Side-chain swaps in a nanobody against an enterococcal Ig-like domain

The surface covered by the nanobody consisted of an exposed strand and the loops around it, on a bacterial Ig-like domain-containing protein from Enterococcus faecalis. All structures described here were computed, and every verdict on binding came from a prediction of the interface, with no affinity measured.

Target sequence: MKERIYYFYIILIFPISFINQERIAFAETVNTPTNEYLNQKEDKRYVEAKDSEIYAGDLWDPKDNFVSATDRTGNPIYWGNPQLSVNIYDFDPNRASLYDVRYYFKDTNINSLIQIRVKSSIEAKDS

Starting nanobody: QVQLQQSGGGLVQAGGSLRLSCAASGRTSRNPQYGWFRQAPGKEREFVGGIYTYSGSTTYADSVRGRFTISRDDAKATVYLQMNSLKPEDTAVYYCATVNNYSYIASEDSYDIWGQGTQVTVSS

In silico complex, binder last:
């Protein structure tokens, strides 16, 4: 349900059908048009995160892989903002494997999927 | 499914200490985030403190900073709230909560699974 509008925006359904119905009742102050209509379809939120490698047993925090994010108007936001979350799936920083981790805006499809490689901490003892 | 089993609590004199426990069951690994909340009679539930378990990073509400400490025992999948220097205003039902992701630590909306609550009463 959450990629609800981005693809309709690309299909140009926005220009005509989404003039704010509640705003039509305020015709005297109505932001006609284009600007308000475009603002409804221009959500500038994004989140960027990066891949990384750690050794099993290393401490890990979501800030370690976070790069940047913006709010709906394009202003920078930082890790710790209530709208940002991380889906860690089966990530376990104590178990060697390759893991998917997804940074996302809550209740949206805006996200960044990254990988964290957890390396065995005992591989160096083979010689 | 993960379930939280709370224990501890009870009646204590002002200046005393209590330790609350929150044990997770039904999971082979610990969740990455736990929060403690409390609700006093007639008030909204408020954040007390939380822990991100993979880093050990903790966060506390200003009203309890320096008096309350969160710790964990990974082998028991249990998180603890050590409450020292208790005051009558600490009287509340205390809840632990968890989620299998990382979200804003101080928001009730970040947590999917809640314990049933434990009464703490601090008498003068």
């Amino acid at each position: 349900m959450k990629e609800r509008i981005y693809y309709f925006y690309i299909i140009l359904i926005f220009p005509i059908s989404f003039i704010n119905q509640e705003r039509i009742a305020f015709a005297e102050t109505v932001n006609t048009p284009t600007n308000e209509y475009l603002n409804q379809k221009e959500d500038k939120r994004y989140v960027e995160a990066k891949d990384s490698e750690i050794y099993a047993g290393d401490l890990w925090d979501p800030k370690d892989n976070f790069v940047s994010a913006t709010d709906r108007t394009g202003n920078p936001i930082y890790w710790g903002n209530p709208q940002l979350s991380v889906n860690i799936y089966d990530f376990d920083p104590n178990r060697a494997s390759l893991y998917d981790v997804r940074y996302y805006f809550k209740d949206t499809n805006i996200n960044s999927l990254i990988q964290i490689r957890v390396k065995s901490s005992i591989e160096a003892k083979d010689s | 499914q993960v379930q939280l089993q709370q224990s501890g609590g009870g009646l204590v004199q002002a200046g005393g200490s209590l330790r609350l426990s929150c044990a997770a069951s039904g999971r082979t690994s610990r969740n990455p985030q736990y929060g403690w909340f409390r609700q006093a009679p007639g008030k909204e539930r408020e954040f007390v403190g939380g822990i991100y378990t993979y880093s050990g990073s903790t966060t506390y509400a200003d009203s309890v900073r320096g008096r309350f400490t969160i710790s964990r025992d990974d082998a028991k999948a249990t998180v603890y709230l050590q409450m020292n220097s208790l005051k009558p205003e600490d009287t509340a039902v205390y809840y632990c909560a968890t989620v299998n992701n990382y979200s804003y630590i101080a928001s009730e909306d970040s947590y999917d699974i809640w314990g049933q609550g434990t009464q703490v009463t601090v008498s003068s």

Residues were numbered sequentially along each chain, without an antibody numbering scheme. Each variant was built on the best design so far, the incumbent, and compared with it. Swaps always refer to the nanobody.

The first variant was Tyr102Asp, in CDR3. The tyrosine had rested against Trp60, Pro62, Val86 and Ile88 of the target, and its backbone had hydrogen-bonded to that of Val86. The swap was predicted to diminish binding, and no reliable pose emerged. A carboxylate would probably be costly to bury among such nonpolar side chains.

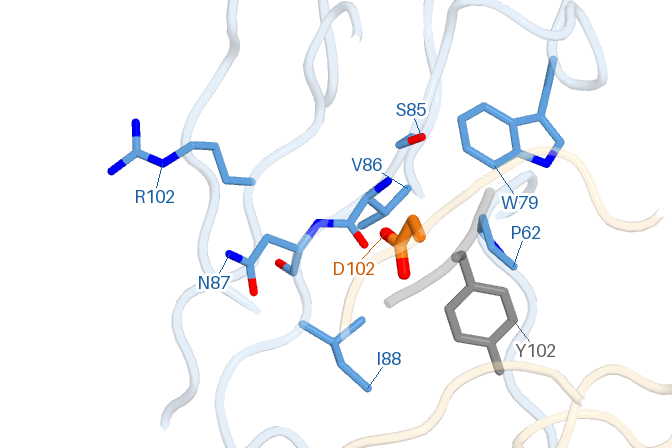
Tyr102Asp, laid onto the earlier pose near target Pro62, Val86 and Ile88, with the old side chain in gray, the new one in orange and target residues in blue. Each close-up shows one of several predicted models, with close polar atoms joined by dashes; the description keeps to bonds found in a majority of the models.

Pro32Val/Tyr104Arg changed a CDR1 proline that touched the target's Ile88 and a CDR3 tyrosine that lay against its Pro82. Predicted affinity fell, and the nanobody could not be placed with confidence. Either the loss of the proline's rigidity or the exchange of a ring for a flexible, charged chain could have been responsible.

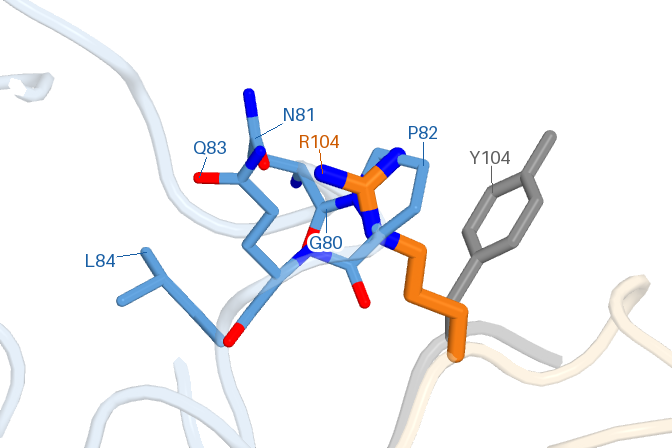
Tyr104Arg, laid onto the earlier pose beside target Gly80, Pro82 and Leu84.

Ser55Tyr/Tyr102His combined another swap at the Val86 contact with one in CDR2. There, Ser55 had made a backbone hydrogen bond with the target's Trp60, while both touching and hydrogen-bonding to its Asp61. This variant was a poorer predicted binder, with an uncertain pose. Crowding at position 55 and added polarity at 102 were both plausible causes.

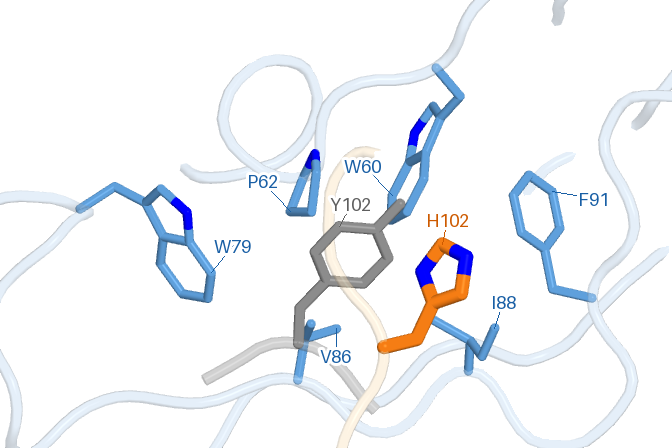
Tyr102His among target Trp60, Pro62, Val86 and Ile88.

Ser55Val/Asn101Glu replaced the same serine along with a CDR3 asparagine that hydrogen-bonded to the target's own Tyr104. The pair was expected to hurt binding and yielded no dependable model. Valine lacks a hydroxyl to offer Asp61, and glutamate is longer than asparagine and lacks its donor group, so either swap may have broken a polar contact.

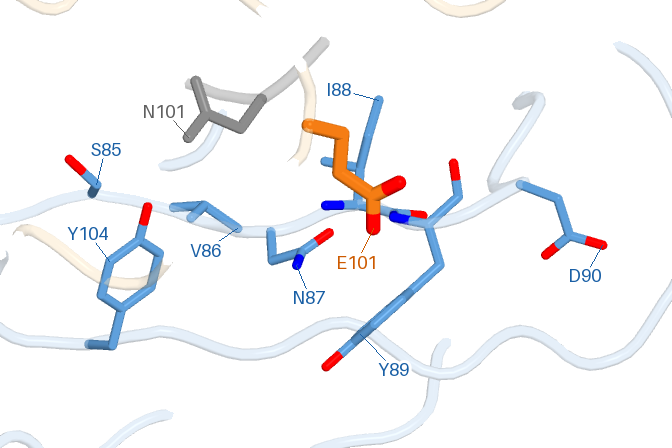
Asn101Glu, laid onto the earlier pose near target Asn87 and Tyr104.

Tyr54Phe removed the hydroxyl from a CDR2 ring that had touched only the target's Pro93. It was predicted to boost binding greatly, and this variant became the incumbent. The phenylalanine contacted Trp60, Ile88 and Phe91 as well as Pro93, and its backbone bonded to that of Trp60. In this setting the less polar ring appeared to settle more fully into the hydrophobic cluster.

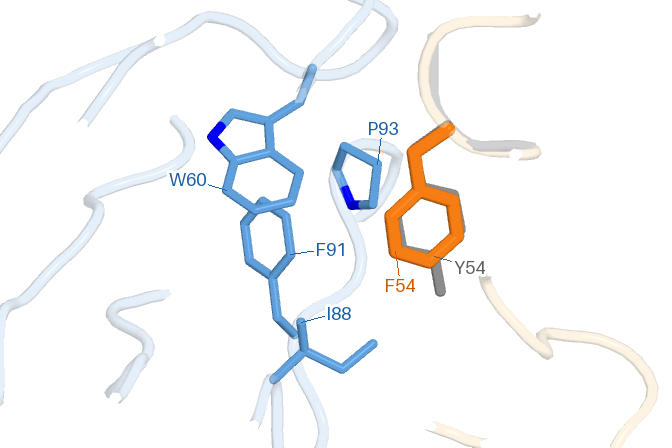
Tyr54Phe with target Trp60, Ile88, Phe91 and Pro93.

With Phe54 in place, Tyr102His was tried alone, again replacing the ring that met the target's Trp60, Pro62, Val86 and Ile88. Predicted affinity fell sharply, and no convincing pose remained. Histidine was therefore unfavorable without any change at position 55, probably because imidazole is too polar for this patch.

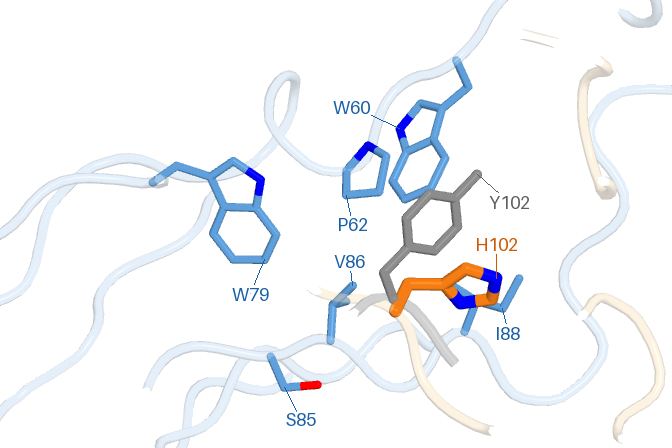
Tyr102His near target Trp60, Pro62, Val86 and Ile88.

Ser55Ala/Tyr102Trp took away the hydroxyl beside the target's Asp61 and enlarged the ring beside its Pro62 and Val86. The combination was predicted to be strongly deleterious, and its placement was unreliable. The indole may have been too bulky, or the serine's hydrogen bond may have been missed.

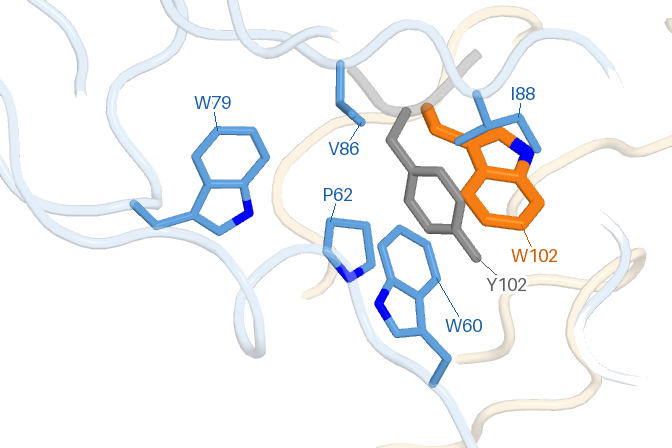
Tyr102Trp beside target Trp60, Pro62, Trp79 and Val86.

Ser103Pro altered a CDR3 residue that hydrogen-bonded to Ser85 on the target strand. The result was a far poorer predicted binder with no trustworthy pose. Proline has neither a hydroxyl nor a backbone NH, and its constrained geometry may also have disturbed the neighboring backbone bond between nanobody residue 102 and the target's Val86.

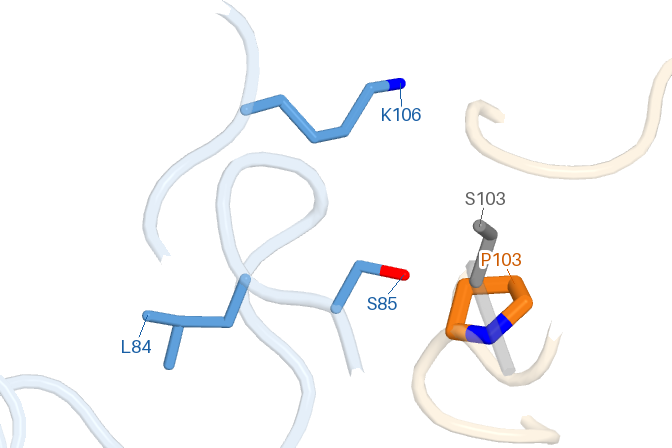
Ser103Pro near target Leu84, Ser85 and Lys106.

Phe54Tyr/Tyr102Val restored the hydroxyl to the ring in the target's Trp60, Ile88, Phe91 and Pro93 cluster, and shortened the side chain that spanned Trp60, Pro62, Val86 and Ile88. Together they were predicted to diminish binding. Val102 kept Pro62, Ile88 and the backbone bond to Val86, and added a bond to Ser85, but no longer packed against Trp60 or Val86. Tyr54 lost Phe91, and the nanobody's Ser55 lost its hold on Trp60 and Asp61. This loosening of CDR2 may have explained the decline, though neither swap could be singled out.

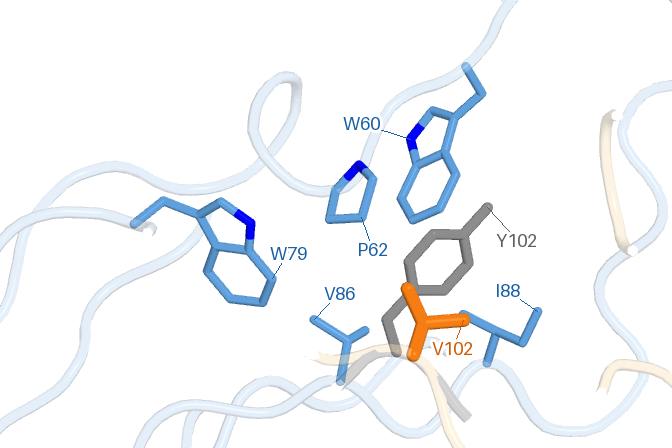
Tyr102Val among target Trp60, Pro62, Val86 and Ile88.

Tyr104Phe removed the hydroxyl from the nanobody ring lying on the target's Pro82. This was expected to hurt binding severely, and the pose became uncertain. The contacts did not explain so large an effect, since no hydrogen bond had been assigned to that hydroxyl.

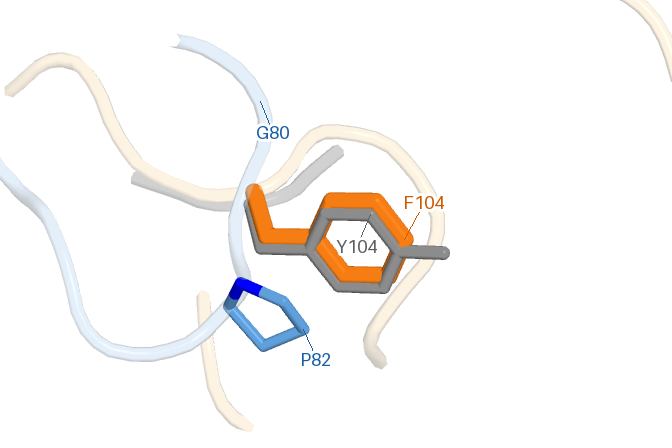
Tyr104Phe beside target Gly80 and Pro82.

Asn101Leu replaced an amide that, in the incumbent, hydrogen-bonded to both the target's Tyr104 and the backbone of its Asn87. Predicted affinity dropped steeply, and no confident placement was found. Leucine is similar in size but cannot make these bonds, suggesting that the amide's chemistry mattered.

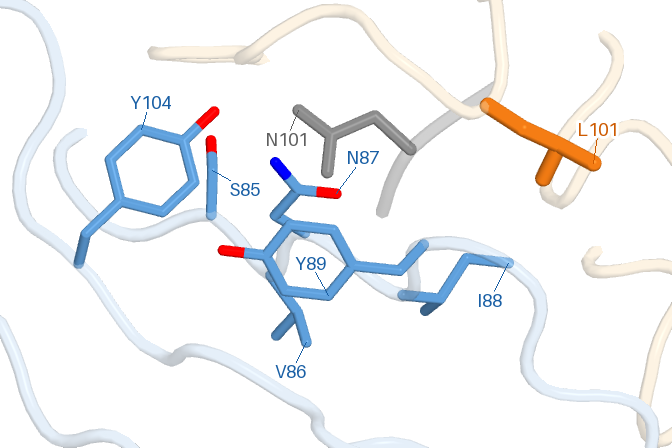
Asn101Leu, laid onto the earlier pose near target Asn87 and Tyr104.

Phe54Leu put an aliphatic side chain where the ring had met the target's Trp60, Ile88, Phe91 and Pro93. It was predicted to be highly deleterious. Leucine retained three of these partners but lost Ile88 and the backbone bond to Trp60. The nanobody's Ser55 also lost its hydrogen bonds, and its Pro32 left Ile88. New contacts with the target's Pro62, Gly80 and Lys106 did not compensate, suggesting that a flat aromatic ring was needed to seat CDR2.

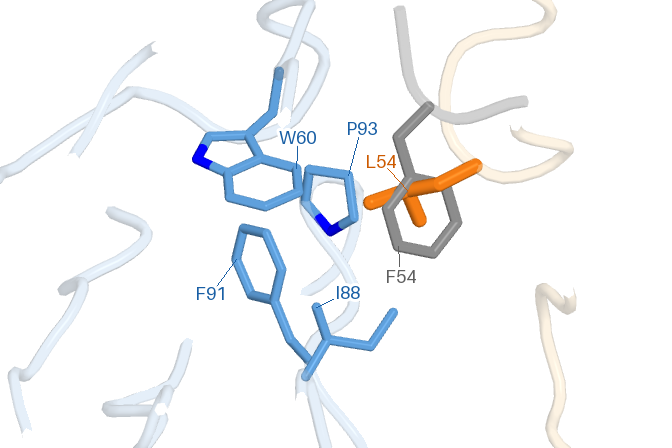
Phe54Leu with target Trp60, Ile88, Phe91 and Pro93.

Arg30Phe/Tyr52Arg changed two peripheral residues. Arg30 in CDR1 had only grazed the target's Asp90 and Asp92, and Tyr52 in CDR2 had brushed its Asp61. The variant was a much poorer predicted binder and lacked a reliable pose. Such light contacts offered little explanation, although losing a positive charge near two aspartates, or adding one near the nonpolar patch, may have contributed.

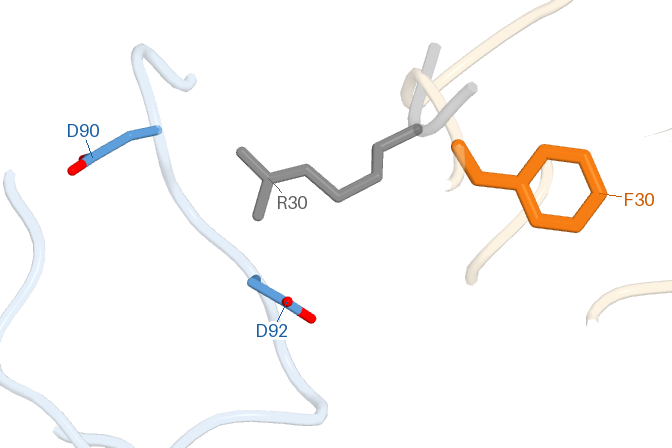
Arg30Phe near target Asp90 and Asp92.

Tyr52Ala/Ser57Gly trimmed two CDR2 residues, each in marginal contact with the target's Asp61. Predicted affinity fell. Neither replacement made a steady contact, and the nanobody's Asn101 lost its bond to the target's Asn87 backbone. The smaller residues may have left the loop less well supported.

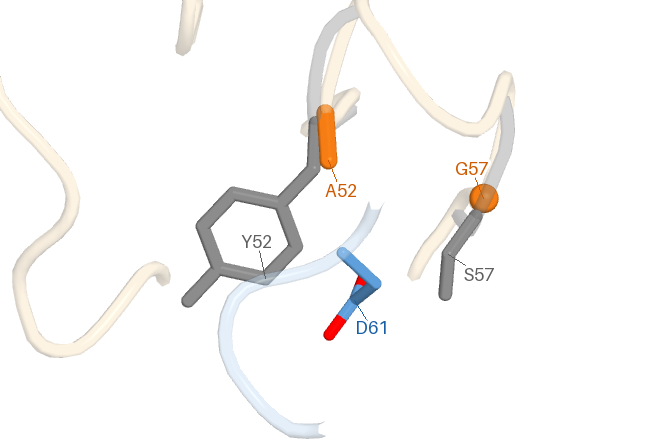
Tyr52Ala/Ser57Gly near target Asp61.

Tyr104Trp enlarged the nanobody ring that rested on the target's Pro82. It was predicted to diminish binding greatly, and the complex could not be modelled with confidence. Taken with the phenylalanine result, this suggested that aromatic character alone was insufficient, and that tyrosine's particular shape or polarity mattered.

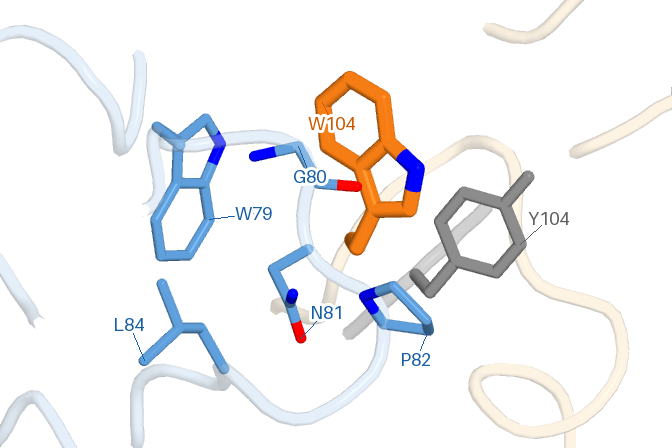
Tyr104Trp near target Trp79, Gly80, Pro82 and Leu84.

Asn31Tyr/Tyr102Ile changed a CDR1 residue with no steady target contact, together with the tyrosine that touched the target's Trp60, Pro62, Val86 and Ile88. Predicted affinity rose markedly, and the variant took over as incumbent. Ile102 lay against Pro62, Trp79 and Val86 and kept the backbone bond to Val86. Tyr31 made no steady contact, and Asn101 lost its bond to the target's Asn87. Isoleucine is nonpolar, favors strand geometry and reaches further than valine, which made it a plausible source of the gain, but a contribution from Tyr31 could not be excluded.

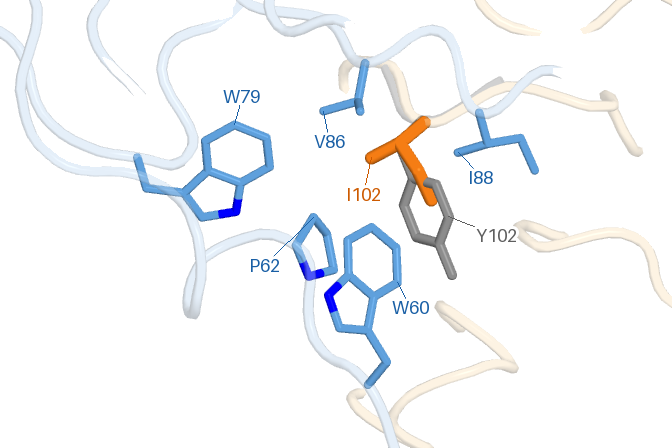
Tyr102Ile among target Trp60, Pro62, Trp79, Val86 and Ile88.

On this background, Pro32Leu replaced the CDR1 proline resting on the target's Ile88. It was expected to hurt binding badly. Leucine made only glancing contact with Ile88, and the pose shifted. CDR3 gained contacts with the target's Ile88, Gly80 and Pro82, but the nanobody's Phe54 and Ser55 both lost their backbone bonds to Trp60. The compact proline had probably helped to hold the nanobody in an orientation that suited CDR2.

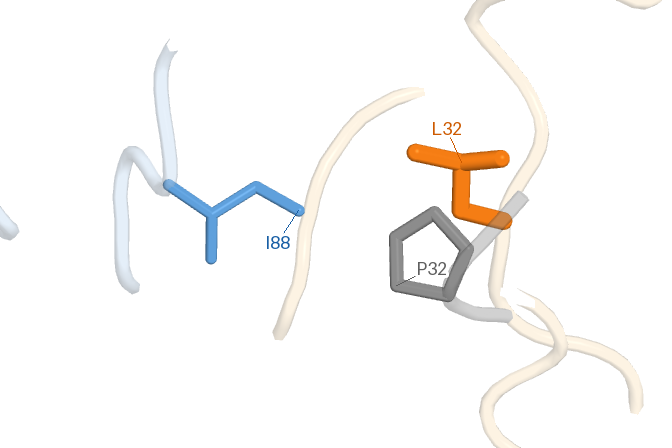
Pro32Leu beside target Ile88.

Tyr52Leu/Phe54Tyr changed a tyrosine that by then had no steady target contact, and the phenylalanine that met the target's Trp60, Ile88, Phe91 and Pro93. The pair was predicted to be beneficial and was kept. Leu52 made a new contact with Pro62, while Tyr54 held Trp60, Phe91, Pro93 and the backbone bond, giving up Ile88. Ile102 no longer reached Trp79. The added nonpolar packing on Pro62 was a likely benefit, although the swaps were not separated. The preference between phenylalanine and tyrosine at position 54 may thus have depended on the surrounding residues.

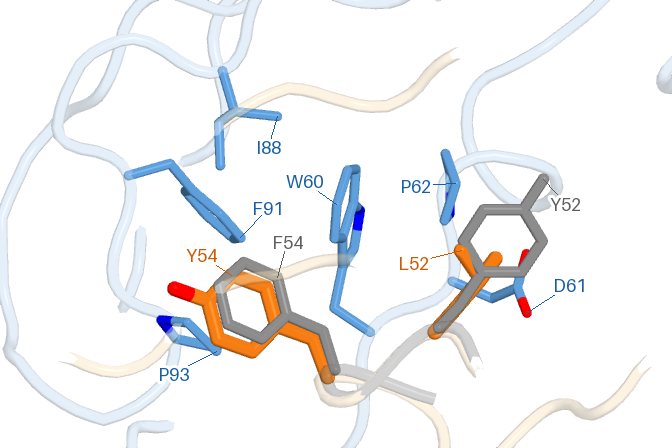
Tyr52Leu/Phe54Tyr with target Trp60, Pro62, Ile88, Phe91 and Pro93.

This variant was the best design overall, with a confidently modelled interface and far better predicted binding than the start. Position 54 having returned to tyrosine, its net changes were Asn31Tyr/Tyr52Leu/Tyr102Ile.

Final nanobody: QVQLQQSGGGLVQAGGSLRLSCAASGRTSRYPQYGWFRQAPGKEREFVGGILTYSGSTTYADSVRGRFTISRDDAKATVYLQMNSLKPEDTAVYYCATVNNISYIASEDSYDIWGQGTQVTVSS

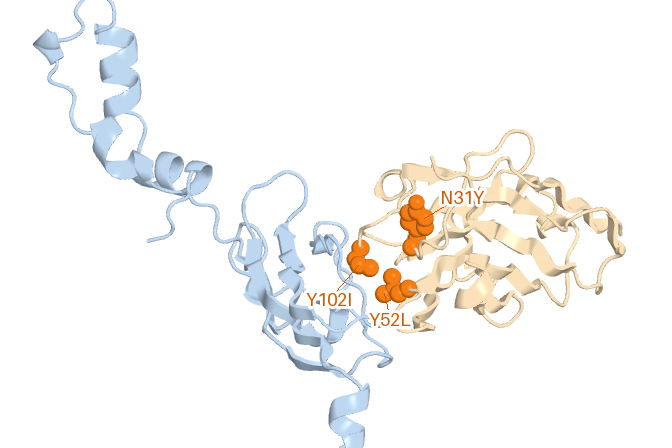
The final complex, with the target in pale blue, the nanobody in pale orange and side chains that differ from the start as orange spheres.

In sum, the predictions favored a nanobody fastened by backbone hydrogen bonds at two places, from residues 54 and 55 to the target's Trp60 and from residue 102 to its Val86, with nonpolar packing in between. Position 54 called for an aromatic ring against the target's Trp60, Phe91 and Pro93, either phenylalanine or, in the final setting, tyrosine. Isoleucine at 102 and leucine at 52 covered the target's Pro62 in the best design, although each arrived with a second swap.

Around this core, the predictions favored keeping the nanobody's Pro32 against Ile88, Asn101 bonded to the target's Tyr104, Ser103 beside the target strand and its own Tyr104 on Pro82. Ser55 at the target's Asp61 also appeared worth keeping, though it was never changed alone. They disfavored aspartate or histidine at 102, leucine at 32, 54 or 101, proline at 103, and other rings at 104. New contacts elsewhere did not rescue predicted binding in variants where CDR2 lost backbone bonds to Trp60.